Reshaping an antibody against a RelE/StbE toxin

An aspartate sits on one helix of this bacterial RelE/StbE replicon stabilization toxin, its negative charge right beside a patch of oily side chains. Our antibody Fv covers that patch and reaches across to the toxin's N-terminus.

The target sequence is: MIYRIEFAKQAAKQLKALSSQEQQRIKSKIDALVSIPRPDGVVKLSGEEDLYRIRVGDYRIIYSIHDYQLLILVLKIGHRRDVYQ

The starting antibody is: VH: DVQLQESGPSLVKPSQTLSLTCSVTGDDIGLRAWSWIRKFPGNRLEYMGYVAFSGGTFYNPSLKSRISITRDTSKNQYYLDLNSVTTEDTATYYCANFMLDYWGQGTLVTVSA VL: DIVLTQSPATLSVTPGNSVSLSCRASQSVSNALHWYQQKSHESPRLLIKFANELESGIPSRFSGSGSGTDFTLSINSVETEDFGMYFCQQHLNLLFTFGGGTKLEIK

The two are predicted to dock like this:
Amino acid sequence: MIYRIEFAKQAAKQLKALSSQEQQRIKSKIDALVSIPRPDGVVKLSGEEDLYRIRVGDYRIIYSIHDYQLLILVLKIGHRRDVYQ
Amino acid sequence: DVQLQESGPSLVKPSQTLSLTCSVTGDDIGLRAWSWIRKFPGNRLEYMGYVAFSGGTFYNPSLKSRISITRDTSKNQYYLDLNSVTTEDTATYYCANFMLDYWGQGTLVTVSA
Amino acid sequence: DIVLTQSPATLSVTPGNSVSLSCRASQSVSNALHWYQQKSHESPRLLIKFANELESGIPSRFSGSGSGTDFTLSINSVETEDFGMYFCQQHLNLLFTFGGGTKLEIK
Repeated sequence: MIYRIEFAKQAAKQLKALSSQEQQRIKSKIDALVSIPRPDGVVKLSGEEDLYRIRVGDYRIIYSIHDYQLLILVLKIGHRRDVYQ
Repeated sequence: DVQLQESGPSLVKPSQTLSLTCSVTGDDIGLRAWSWIRKFPGNRLEYMGYVAFSGGTFYNPSLKSRISITRDTSKNQYYLDLNSVTTEDTATYYCANFMLDYWGQGTLVTVSA
Repeated sequence: DIVLTQSPATLSVTPGNSVSLSCRASQSVSNALHWYQQKSHESPRLLIKFANELESGIPSRFSGSGSGTDFTLSINSVETEDFGMYFCQQHLNLLFTFGGGTKLEIK
């Protein structure tokens, strides 16, 4: 199944605030979710929502999976010490 | 309100490179993936490939030795180059968003000596 | 490649009658199937997404059904504006493929 990727406004701002090098690394990792929405090394976060976290270096990407809509919504992108606020 | 518009030559000679531009308004192409599709005479549609928001690409295997899809996010444009064309590449070419929800108007490209 | 076979190739109908168009996939595509309308000199217009979800702005006389390998587009009480080409498209994998189309024409 092929998923479309959408960004919450917060996540889009967070991405644009990063260096070009970090943006490219993070974008490549997010692009891979299109065909593999739950990659090896993904962490499912607690709760009833279908929330997941992947890592890129010191950065964490939090996203939700909506299997019926074939949608991945990227919710947060931030440094590991800041992303859980 | 997102709009896509194809532009480029309507006539290309065999063995040359077909080059098209898709201009996008109403969206930031750097946050989306974008597709090229073509329609042959006789109503056969063929998916050609896409450029992802990272700049990575996917190409139809039948075209991958000849096709290049690129973008310029500062101009909000993405591009199709198809090398070494033949008359069999005569088609209407469309740009569209990744999942093909909305399409440009299409541009007919004729490959002829 | 996932092959989509549409039938019939041409369907002649008197306005006011109802019709069904078939799309069959060479392997299961689950619900990853879209339906498009294309009138002369226009680009394709999305009608139905995910096999059965009506796109915003599309008249309710259009509906989709099926899953897996066998899909149907239904038009209840065809109107003169409905004549044109209809295509199915699968998005199960990155190599999207289209059916050969059904031409809907006035009888």

Every structure and effect on binding here comes from prediction, and none has been measured. Each mutant is compared with the reference, the best design so far. Antibody residues are labelled heavy or light and numbered sequentially along each chain.

Heavy A52D changes a CDR-H2 alanine that only grazes the target's aspartate, D31. The swap is predicted to impair binding severely. The mutant has no reliable placement on the toxin, probably because two negative charges would meet in a tight space.

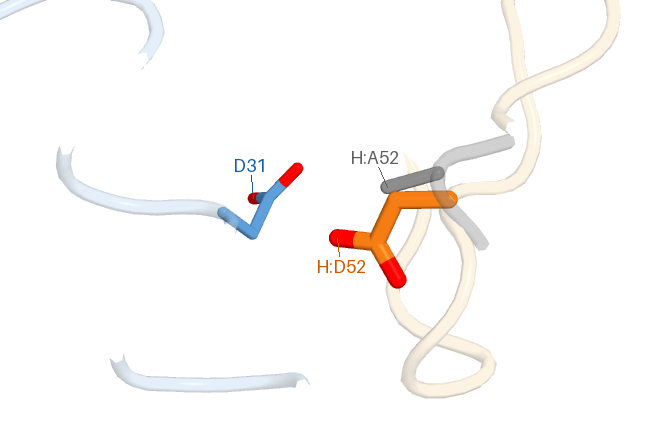
Heavy A52D beside target D31, with the old side chain gray, the new one orange and target residues blue. Each close-up shows one of several predicted models, with close polar atoms joined by dashes; only those that persist from model to model count as bonds in the text.

Light S30A removes the hydroxyl from a CDR-L1 serine resting against target M1. Predicted affinity is about unchanged, and the reference stays. The alanine makes no lasting contact, and light L92 stops leaning on M1, so these contacts seem to matter little.

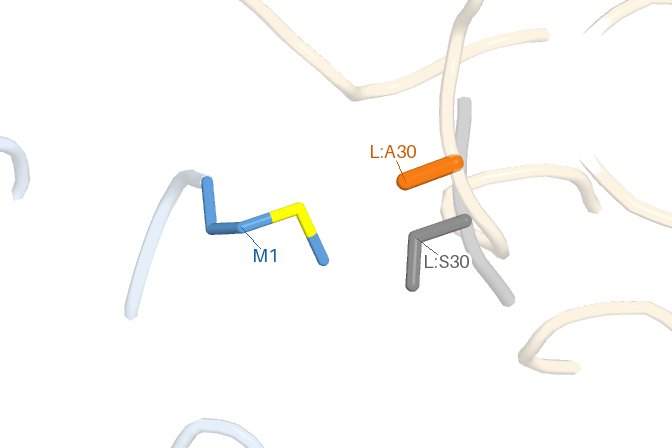
Light S30A near target M1.

Light A32V enlarges another CDR-L1 residue that lies against target M1. This is predicted to boost binding, and the mutant becomes the reference. Valine touches both M1 and L70 on the target, plausibly filling a hydrophobic gap. Heavy M99 also picks up target I2, Y3 and R4, while heavy F98 lets go of target V34.

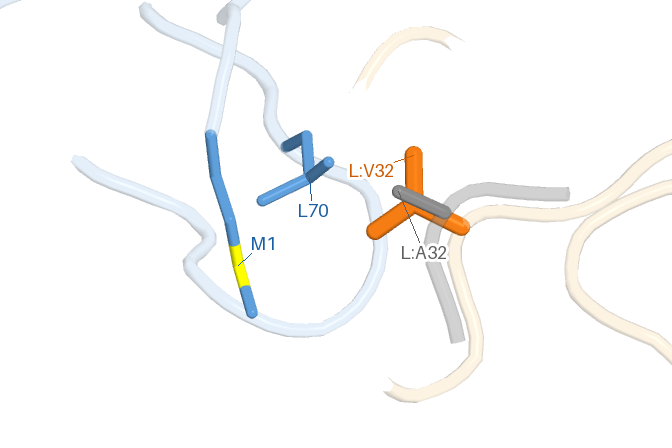
Light A32V with target M1 and L70.

Heavy F53Y adds a hydroxyl to the CDR-H2 ring nestled among target F7, K27, I30 and D31. The result is a large predicted loss, with no dependable model of the complex. This largely nonpolar pocket may lack room for a longer, polar-tipped side chain.

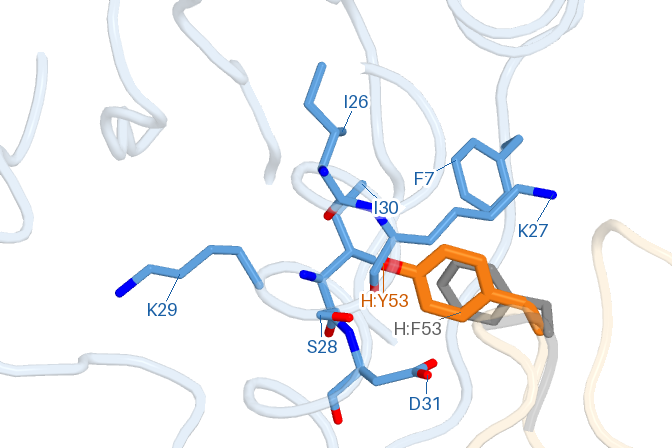
Heavy F53Y, laid onto the earlier design's pose, near target F7, K27, I30 and D31.

Light S30L replaces the serine that now just brushes target M1. It ranks lower. Leucine does settle against M1, and heavy F98 regains target V34, so the contacts don't explain the drop.

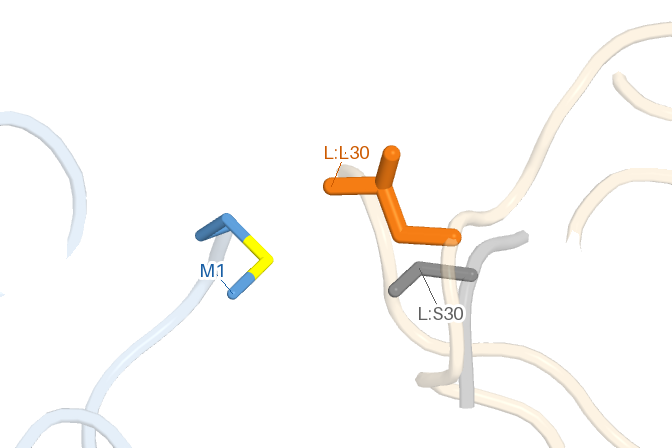
Light S30L next to target M1.

Heavy A52G strips the methyl group from the alanine at the edge of target D31. Predicted affinity increases, and the swap joins light A32V in the reference. Glycine itself hardly meets D31, but heavy F53 gains a backbone hydrogen bond to it, heavy S54 reaches target S28, and heavy F98 recovers target V34. Extra room or backbone freedom likely lets the loop seat better.

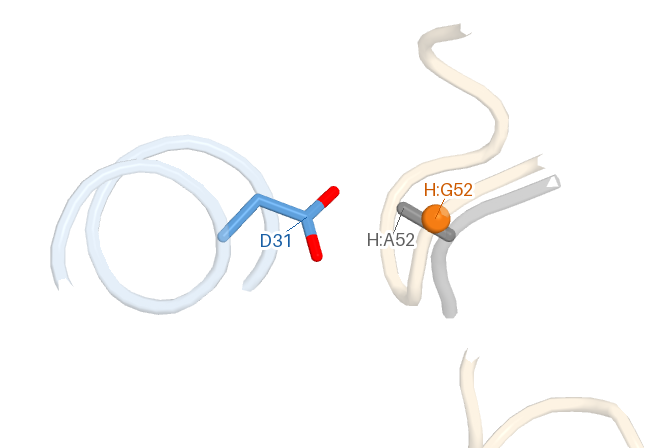
Heavy A52G beside target D31.

Heavy F98Y puts a hydroxyl on the CDR-H3 ring that contacts target I2 and V34. It is predicted to diminish binding sharply. Tyrosine keeps both contacts, but target I2 loses its backbone hydrogen bond with light H91 and its contact with light F96. Accommodating the hydroxyl may push the N-terminus out of position.

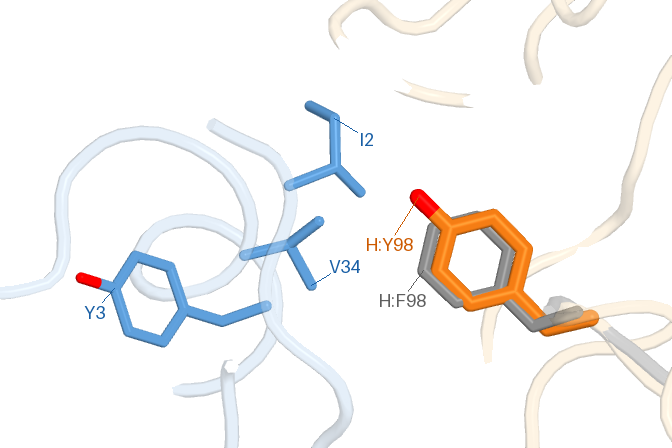
Heavy F98Y with target I2, Y3 and V34.

Heavy S54E changes a CDR-H2 serine that lies along target K27 and S28, hydrogen bonds to target D31, and makes backbone hydrogen bonds with target Q24 and D31. The mutant ranks far lower, and its position on the toxin is uncertain. Glutamate is probably too long for this spot, and its charge would also repel D31.

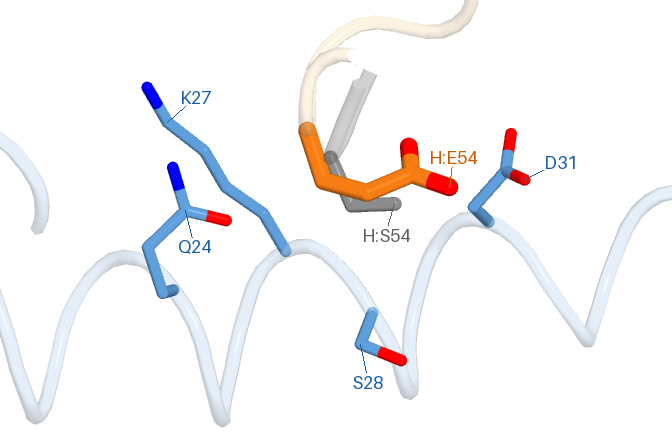
Heavy S54E among target Q24, K27, S28 and D31.

Light F96S exchanges a CDR-L3 ring that presses on target I2 for a small polar group. Predicted affinity decreases steeply. Serine has no stable target contact, and although new contacts form elsewhere, those that arrived with heavy A52G disappear. The ring seems to help position the whole interface.

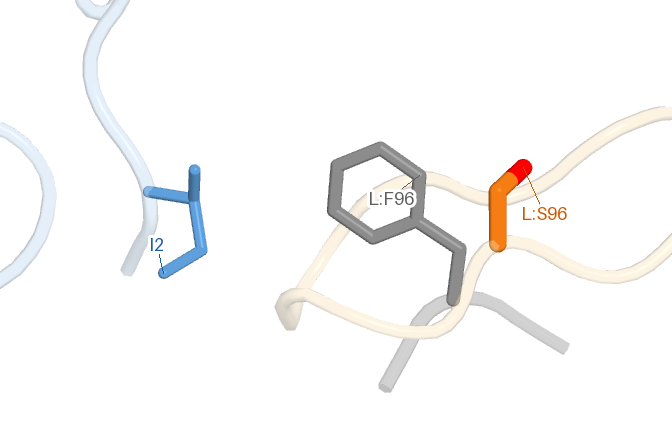
Light F96S near target I2.

Heavy D28T removes the CDR-H1 charge that forms a salt bridge with target K16. Predicted binding is much the same, so the aspartate stays. Threonine holds no steady contact, while heavy L31 gains target F7 and A12. Either the bridge is worth little or this new packing offsets its loss.

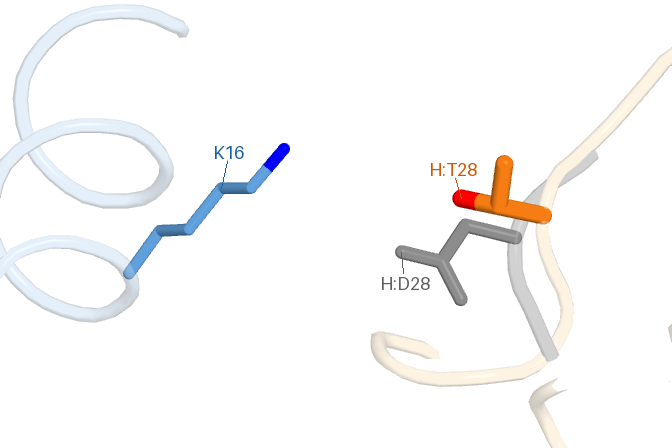
Heavy D28T near target K16.

Light V32N puts an amide in place of the valine against target M1 and L70. This is predicted to impair binding. Asparagine only skims the pair, heavy M99 loses target Y3, and target I2 loses its backbone bond with light H91 and its contact with light F96. A polar group is presumably a poor partner for methionine and leucine.

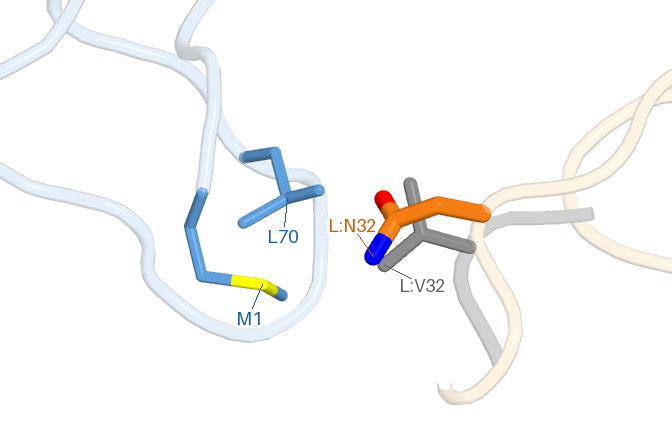
Light V32N with target M1 and L70.

Heavy F98R brings a positive charge to the position touching target I2 and V34. It ranks lower. Arginine keeps V34 but gives up I2, and heavy M99 slips off target Y3. Together with the tyrosine mutant, this suggests that the position prefers a wholly nonpolar side chain.

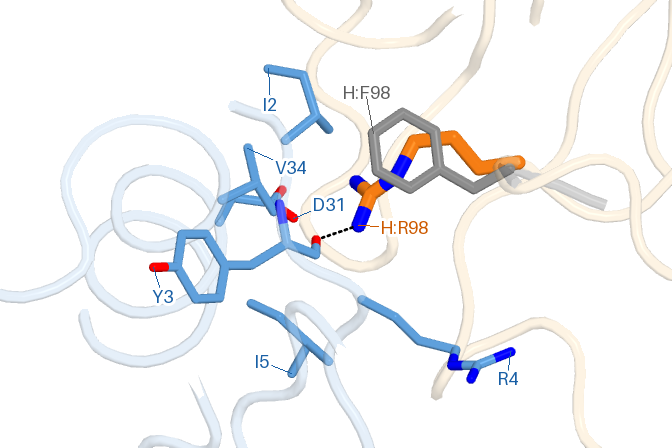
Heavy F98R with target residues including I2, Y3 and V34.

Heavy L31P replaces a CDR-H1 leucine lying against target K16. The predicted loss is large. Proline makes only glancing contact with target F7, and the salt bridge from heavy D28 to target K16 breaks. Since heavy D28T gives up that bridge at no evident cost, lost leucine packing or a distorted loop is the likelier cause.

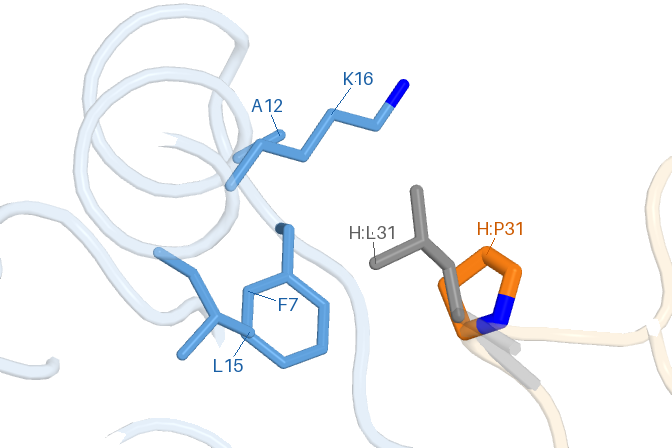
Heavy L31P near target F7, A12, L15 and K16.

Heavy F53L trades the ring for a branched side chain where it contacts target F7, L15, K27 and I30 and makes a backbone hydrogen bond to target D31. The swap is predicted to improve binding and is carried into the reference. Leucine gives up L15 and I30 but keeps F7, K27 and the hydrogen bond, and now rests against D31. Heavy L31 also gains target F7. A smaller hydrophobic group may simply fit with less strain.

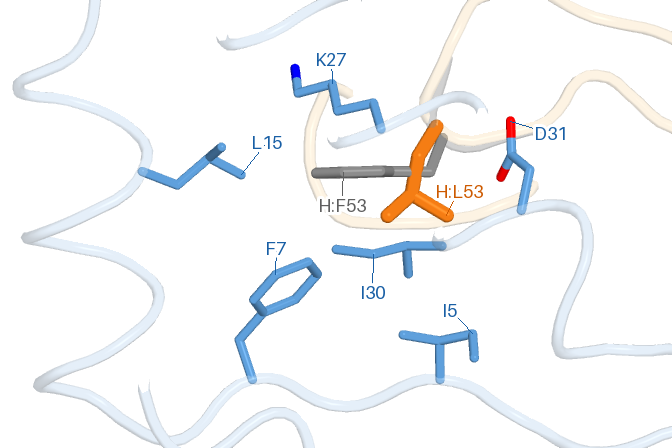
Heavy F53L among target F7, L15, K27, I30 and D31.

Heavy L53R places arginine where that leucine meets target F7, K27 and D31. It ranks far lower, and no trustworthy binding arrangement emerges. Pairing with D31 might seem possible, but the long, charged side chain would likely have to squeeze into an oily pocket beside the positive K27.

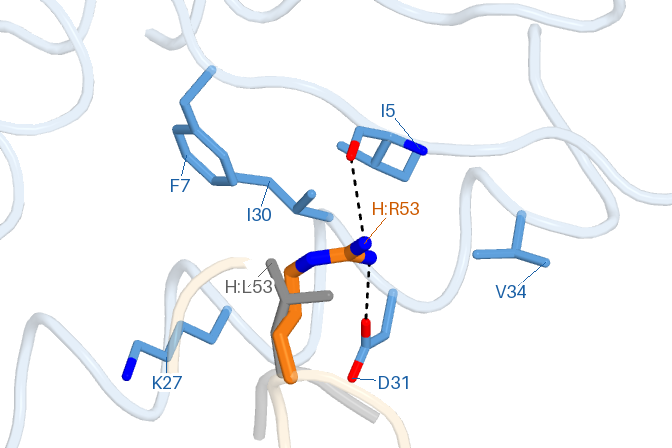
Heavy L53R with target residues including F7, K27, I30 and D31.

Light H91S shrinks a CDR-L3 histidine whose backbone and side chain both hydrogen bond to the backbone of target I2. The mutant ranks about level, and the reference is kept. Serine scarcely reaches I2, and light V32 loses target M1. However, light L92 moves its backbone bond from M1 to I2, and light N93 bonds to the M1 backbone, which may compensate.

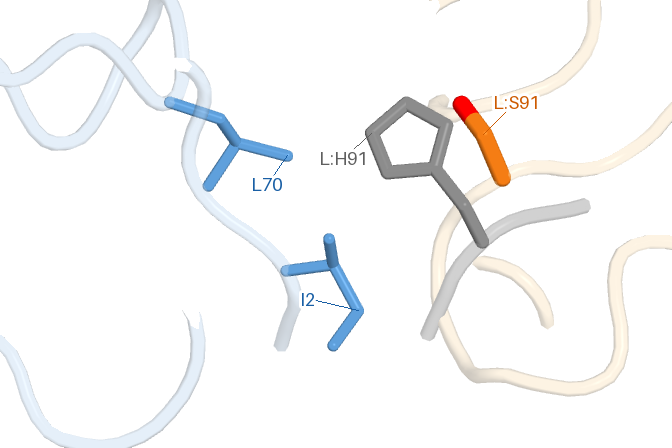
Light H91S with target I2 and L70.

Heavy S54Q substitutes a longer, neutral side chain for the serine contacting target Q24, K27, S28 and D31. It is predicted to diminish binding greatly. Glutamine lies against Q24 and K27 and keeps the backbone bond to D31, but the other hydrogen bonds go. Across the interface, light H91 and F96 release target I2. Charge alone therefore seems unable to explain the glutamate result, and serine's small size and hydroxyl probably both count.

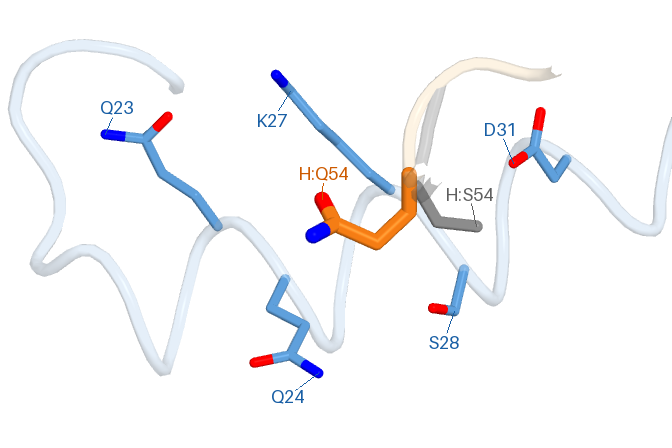
Heavy S54Q near target Q24, K27, S28 and D31.

The best design overall combines light A32V + heavy A52G + heavy F53L. It ranks far higher than the start, with a confidently predicted interface.

Its sequence is: VH: DVQLQESGPSLVKPSQTLSLTCSVTGDDIGLRAWSWIRKFPGNRLEYMGYVGLSGGTFYNPSLKSRISITRDTSKNQYYLDLNSVTTEDTATYYCANFMLDYWGQGTLVTVSA VL: DIVLTQSPATLSVTPGNSVSLSCRASQSVSNVLHWYQQKSHESPRLLIKFANELESGIPSRFSGSGSGTDFTLSINSVETEDFGMYFCQQHLNLLFTFGGGTKLEIK

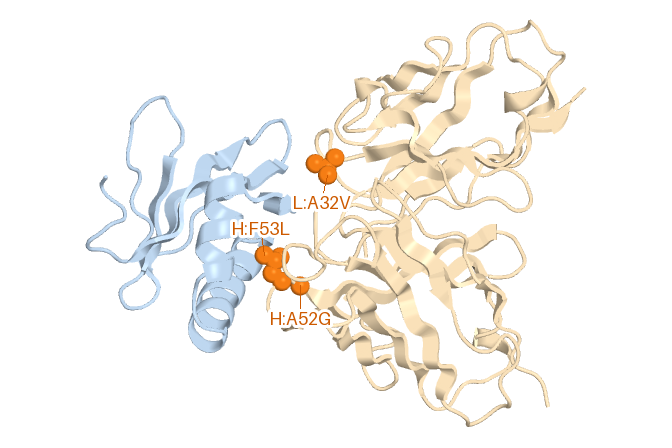
The final complex, with the target pale blue, the binder pale orange and side chains that differ from the start as orange spheres.

So what does this target want? Around its F7, K27 and D31, the predictions favor a compact CDR-H2: glycine at heavy 52, a modest hydrophobic side chain such as leucine at heavy 53, and serine at heavy 54. They disfavor acids near target D31, polar tips in the pocket, and longer side chains in place of the serine. Nearby, leucine is preferred to proline at heavy 31.

At the target's N-terminus, the predictions favor nonpolar cover: phenylalanines at heavy 98 and light 96 against I2, and valine at light 32 against M1 and L70, with CDR-L3 hydrogen bonding to the target's backbone. Polar replacements at those three positions are all predicted to impair binding. Heavy 28 and light 91 look more forgiving, and light 30 appears best left small.